Fitting a Nanobody to a Sphingomonas DUF6771 Family Protein

The site on this Sphingomonas DUF6771 family protein posed a mixed chemical problem. Its mostly helical surface placed tryptophan, proline, valine and leucine near charged and hydroxyl-bearing side chains, so a binder had to cover nonpolar groups without leaving buried polar ones unpaired. All structures and outcomes described here were computed, and none was measured experimentally.

Target sequence: MAKRVNPDPALIDHAKDAISQSPCWARVGLTCGNERLREEALTTLAGAVVDRLTNPPPAIDPRQLQLF

Starting nanobody: EVQLLESGGGLVQPGGSLRLSCAASGRSLSAYPMGWFRQAPGKGREFVATIFPLGRITYYGDSVKGRFTISRDNSKNTAYLQMNSLRAEDTAVYYCAALDWIDPDDPSNPYVDYWGQGTQVTVSS

Predicted starting complex, target first:
């Protein structure tokens, strides 16, 4: 029997990055009055999130951030 | 670094056909509307066509409707422009673009994140 899994904070961060790095048309299109553009935007953003969760970039070395 | 590389340009006779390709590298551009623009010598850049990420929404400039077809293959990170029934006035450098925003009511003034270097198309007898 499958149990509910709490959202992994690392996955949330990857999803946030996918949404924030998406082009403006997709983020604006979610609230647009044109139903075709809304559906295209929704599907595009959802796909970007799934792609980022499936193929995350390499982790950044925290020691490099300390050089600032 | 994101790069767009156009290919498929060349010299063709009036009435002929060409297919342009725009291969993207550096990141997936599957979330971007892709566009083609062209610039003839001494003229401003003209909107040719755009295709939205799922391939369901397309727009064409009036001068190319019915002759040109834009398409894309997101698995290859590539956009295409099929140009049929070519005319002398189609002679231009063709640029591929990945668009941050394009207004369907004013497609000649997009917000562009990435431009290609351009490929020459020459239509001459």
């Amino acid at each position: 029997m499958a149990k509910r899994v709490n959202p992994d904070p690392a996955l949330i961060d990857h999803a946030k990055d996918a949404i924030s790095q998406s082009p403006c048309w997709a983020r604006v299109g979610l609230t647009c009055g044109n139903e075709r553009l809304r559906e295209e935007a929704l599907t595009t953003l959802a796909g970007a999130v799934v792609d980022r969760l499936t193929n995350p970039p390499p982790a950044i070395d925290p020691r490099q951030l300390q050089l600032f | 670094e994101v790069q767009l590389l156009e290919s498929g340009g060349g010299l063709v006779q009036p009435g002929g056909s060409l297919r342009l390709s725009c291969a993207a590298s550096g990141r997936s551009l599957s979330a971007y509307p892709m566009g083609w623009f062209r610039q003839a010598p001494g003229k401003g850049r003209e909107f040719v066509a755009t295709i939205f990420p799922l391939g369901r929404i397309t727009y064409y400039g009036d001068s190319v409707k019915g002759r040109f077809t834009i398409s894309r293959d997101n698995s290859k990170n590539t956009a295409y422009l099929q140009m049929n029934s070519l005319r002398a006035e189609d002679t231009a450098v063709y640029y591929c673009a990945a668009l941050d925003w394009i207004d369907p009511d004013d497609p000649s003034n997009p917000y562009v994140d990435y431009w290609g270097q351009g490929t020459q198309v020459t239509v001459s007898s």

Numbering is sequential along each chain rather than by an antibody scheme, and residues belong to the binder unless assigned to the target. The starting nanobody was the first lead, and each candidate was made from the current lead.

1. Y32I in CDR1 with I57T in CDR2 left predicted binding about as it was. Y32 had rested on target P23, whereas I32 only grazed target W25. T57 exchanged packing against target R36 and E40 for a hydrogen bond to that glutamate. Other contacts shifted too: Y59 gained a hydrogen bond to target N34, while D100 lost its backbone pairing with target C24. Gains and losses apparently cancelled, and the lead was retained.

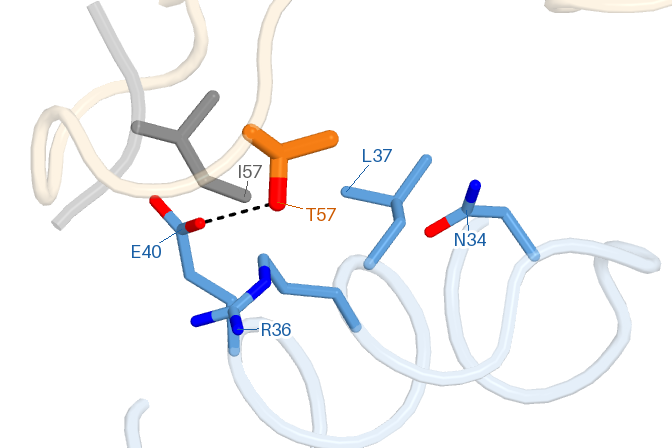
I57T is shown with target N34, R36, L37 and E40, with the old side chain gray, the new one orange and target residues blue. Here and below, any dashes link polar atoms that lie close in one sampled model; the text follows the consensus of the predictions, so the two can differ.

2. When L54I in CDR2 and D100T in CDR3 were introduced, the predicted verdict was impairment. L54 had packed against target E40 and T43, and D100 had hydrogen-bonded to the backbone of target C24 and W25. Both replacements branch near the main chain and may have strained the loops, but the candidate could not be placed reliably.

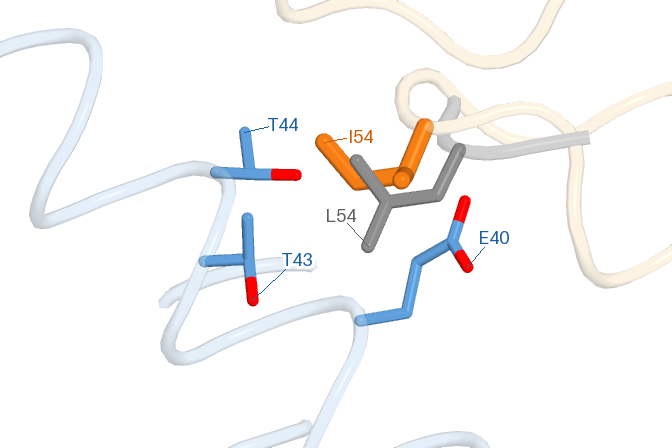
L54I is shown with target E40, T43 and T44.

3. With P53F in CDR2 and W101V in CDR3, predicted affinity fell. Both original residues had touched target W25, with P53 also reaching target T44 and W101 target V28. No dependable complex emerged. Losing either the rigid proline or the broad aromatic face could have been responsible.

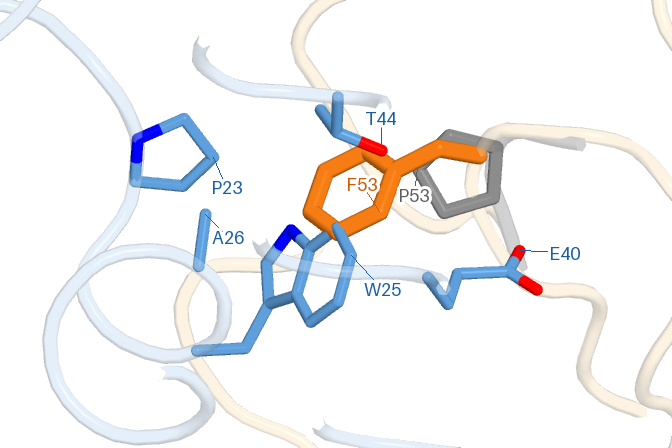
P53F is laid onto the earlier design's pose, beside target P23, W25, A26, E40 and T44.

4. For modelled binding, the CDR2 pair F52W and L54W was detrimental. F52 had lain against target W25, L37 and E40, sharing the glutamate with L54. Two indole rings may have overcrowded this patch, although their placement remained uncertain.

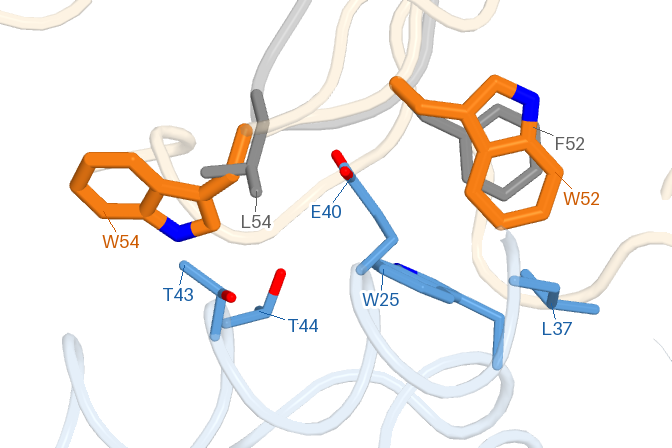
L54W and F52W are shown with target W25, L37, E40, T43 and T44.

5. The computed outcome of P53M with L54H was a loss of binding strength. A flexible chain and a polar ring replaced residues that had covered target W25, E40, T43 and T44. The loop may have lost its fit, but there was no trustworthy pose to confirm this.

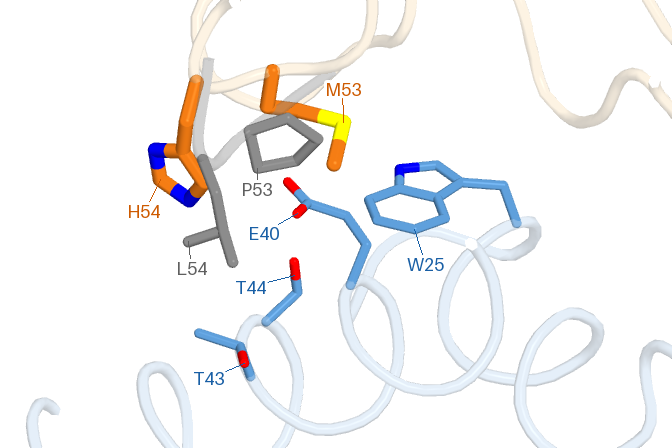
P53M and L54H are shown with target W25, E40, T43 and T44.

6. P53G and L54G together weakened predicted binding. Glycine removed the side chains that had met the target helix, and the binding geometry became uncertain. Lost packing and a freer backbone were both plausible costs.

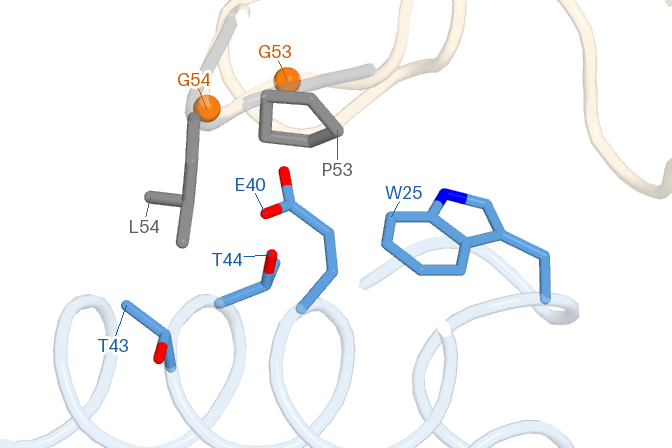
L54G and P53G appear beside target W25, E40, T43 and T44.

7. Introducing F52L and L54I impaired modelled binding. Both positions stayed hydrophobic, but the ring against target W25 disappeared and the branching beside target T43 moved. No reliable pose was found, which suggested that shape mattered here as well as hydrophobicity.

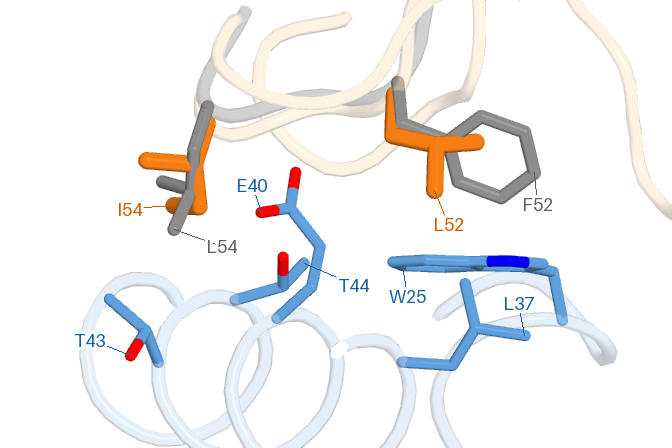
L54I and F52L appear beside target W25, L37, E40, T43 and T44.

8. When W101Y and Y111T were put into CDR3, predicted affinity rose sharply. Y101 packed against target W25 and V28, as tryptophan had, and position 111 made no persistent contact before or after. The contacts therefore did not explain the gain, and neither mutation could be credited alone. This candidate became the current lead.

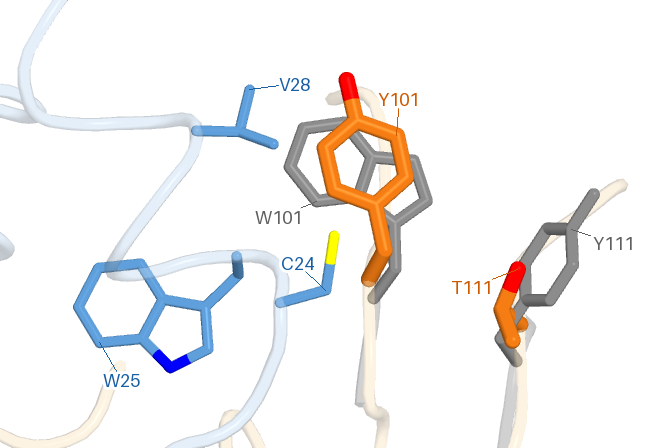
W101Y and Y111T are shown with target C24, W25 and V28.

9. For predicted binding, A31V in CDR1 with N109D in CDR3 was beneficial. V31 kept the packing on target P23 and the backbone hydrogen bond to target W25, and also reached target T44. Its extra methyl groups may have filled spare room, though an indirect effect of N109D, which had no stable target contact, remained possible. Both mutations were carried forward.

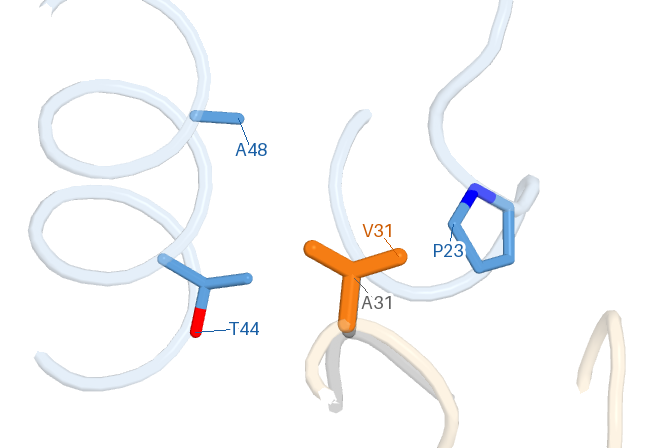
A31V is shown with target P23, T44 and A48.

10. The outcome of P53A with D100H was a large loss in predicted binding. A53 still touched target T44 and made a backbone hydrogen bond to target E40, but no longer packed on target W25. H100 kept the backbone pairing with target C24 and W25 and added packing on target P23, yet lost aspartate's side-chain hydrogen bond to the target C24 backbone. Either loss could have outweighed the additions.

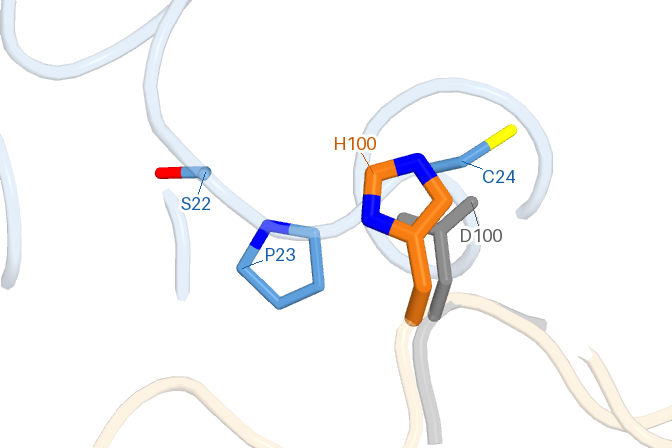
D100H is shown with target S22, P23 and C24.

11. M34R in CDR1, combined with L54T and D100N, strengthened predicted binding. T54 preserved leucine's contacts and added a hydrogen bond to target E40, a natural partner for a hydroxyl. N100 retained the backbone pairing and the side-chain hydrogen bond, while its packing moved from target C24 to target P23. Position 34 made no lasting contact in either form. The added bond may have helped, but no mutation was isolated, and all three entered the current lead.

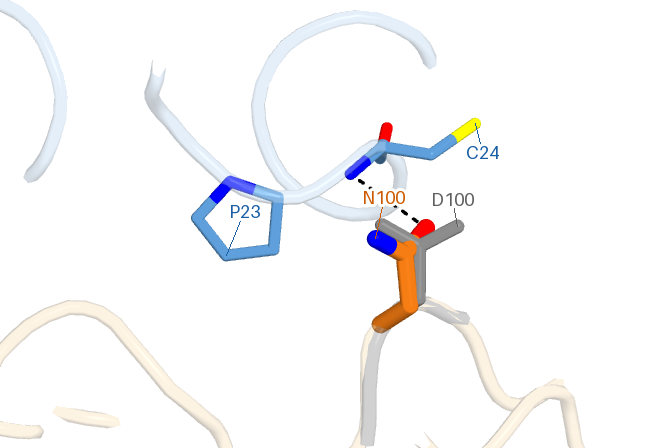
D100N is shown with target P23 and C24.

12. With Y32F in CDR1 and Y59S in CDR2, the predicted verdict was essentially no change. F32 still rested on target P23, suggesting that the tyrosine hydroxyl was dispensable. Y59 had only brushed target N34 and L37, so serine gave up little. The current lead was kept.

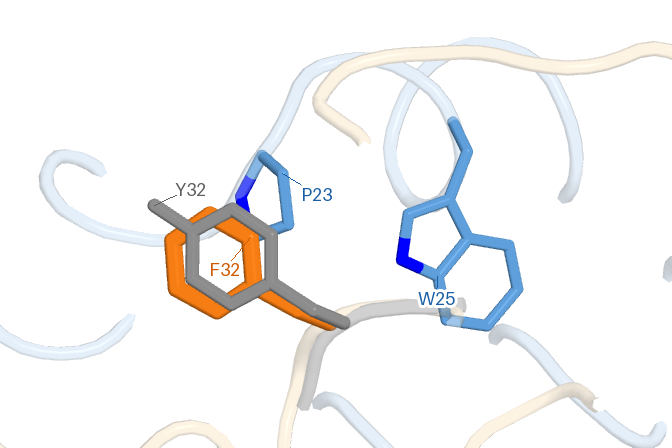
Y32F is shown with target P23 and W25.

13. When Y32L and T54S were put in, predicted affinity fell. L32 still met target P23, and S54 kept its hydrogen bonds to target E40 but lost the packing on target T43. Elsewhere, V31 slipped off target P23, and F52 and P53 off target E40, although Y59 gained a hydrogen bond to target N34. Threonine's methyl group may have helped seat the loop, but Y32L could also have contributed.

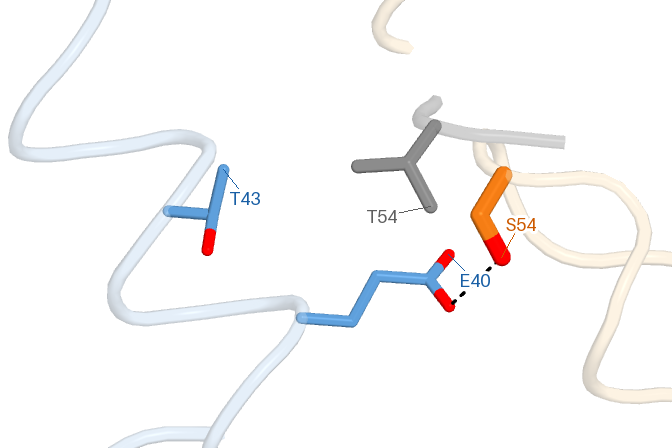
T54S is shown with target E40 and T43.

14. For computed binding, the CDR1 pair V31G and Y32N was strongly detrimental. G31 retained its backbone hydrogen bond to target W25 but lost the packing on target P23 and T44. N32 merely skimmed target P23 and W25, and P53 lost contact with target T44. Stripping this nonpolar cover was the likely cause.

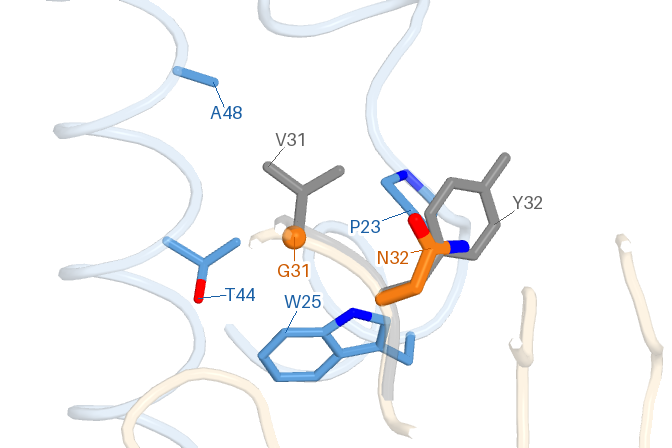
V31G and Y32N are shown with target P23, W25, T44 and A48.

15. The modelled outcome of L99N with P104V in CDR3 was a severe loss. L99 had only lightly touched target P23 and W25, and P104 target L37, so direct contacts explained little. The candidate had no convincing pose, perhaps because the original residues had supported the loop's shape.

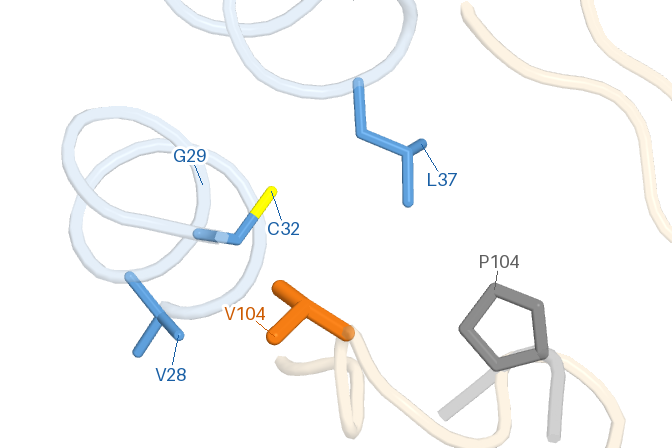
P104V is laid onto the earlier design's pose, beside target V28, G29, C32 and L37.

16. P33G in CDR1 with G55S in CDR2 greatly weakened predicted binding. P33 had packed against target W25, while G55 had scarcely met target E40. The new complex could not be modelled with confidence. Removing proline may have cost packing and rigidity, or serine may have disfavored a turn that glycine allowed.

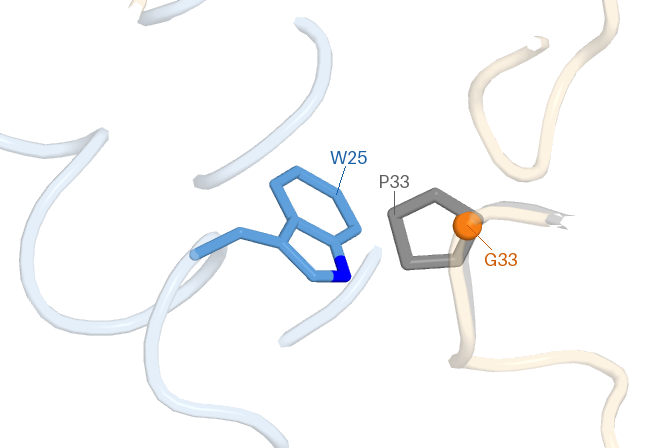
P33G is shown with target W25.

Candidate 11 was the best design overall, with a confidently modelled interface and far better predicted binding than the start. It carried A31V, M34R, L54T, D100N, W101Y, N109D and Y111T.

Final nanobody: EVQLLESGGGLVQPGGSLRLSCAASGRSLSVYPRGWFRQAPGKGREFVATIFPTGRITYYGDSVKGRFTISRDNSKNTAYLQMNSLRAEDTAVYYCAALNYIDPDDPSDPTVDYWGQGTQVTVSS

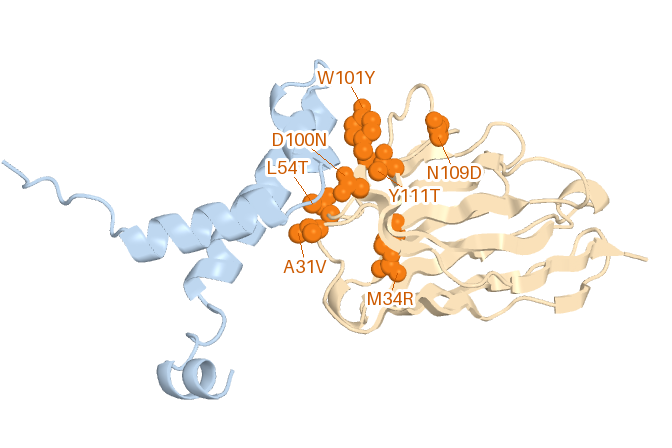
The whole final complex is shown with the target pale blue, the binder pale orange and side chains that differ from the start as orange spheres.

The predictions favored a binder that surrounded target W25 with rings, supplied by P33, F52, P53 and Y101, and covered target P23 with valine at 31 and tyrosine or phenylalanine at 32. They also favored compact polar side chains where partners were available: threonine at 54, bonding to target E40 while packing on target T43, and asparagine or aspartate at 100, bonding to the target C24 backbone. The R56 backbone and I57 side chain completed the interface around target R36.

Because mutations always came in groups, the cautions are inferences. The predictions argued against replacing the loop prolines, resizing F52, trimming positions 31 and 32, or giving up the ring at 101 or the side-chain hydrogen bond at 100. They also favored leaving G55 and L99 in place, despite their slight contact with the target.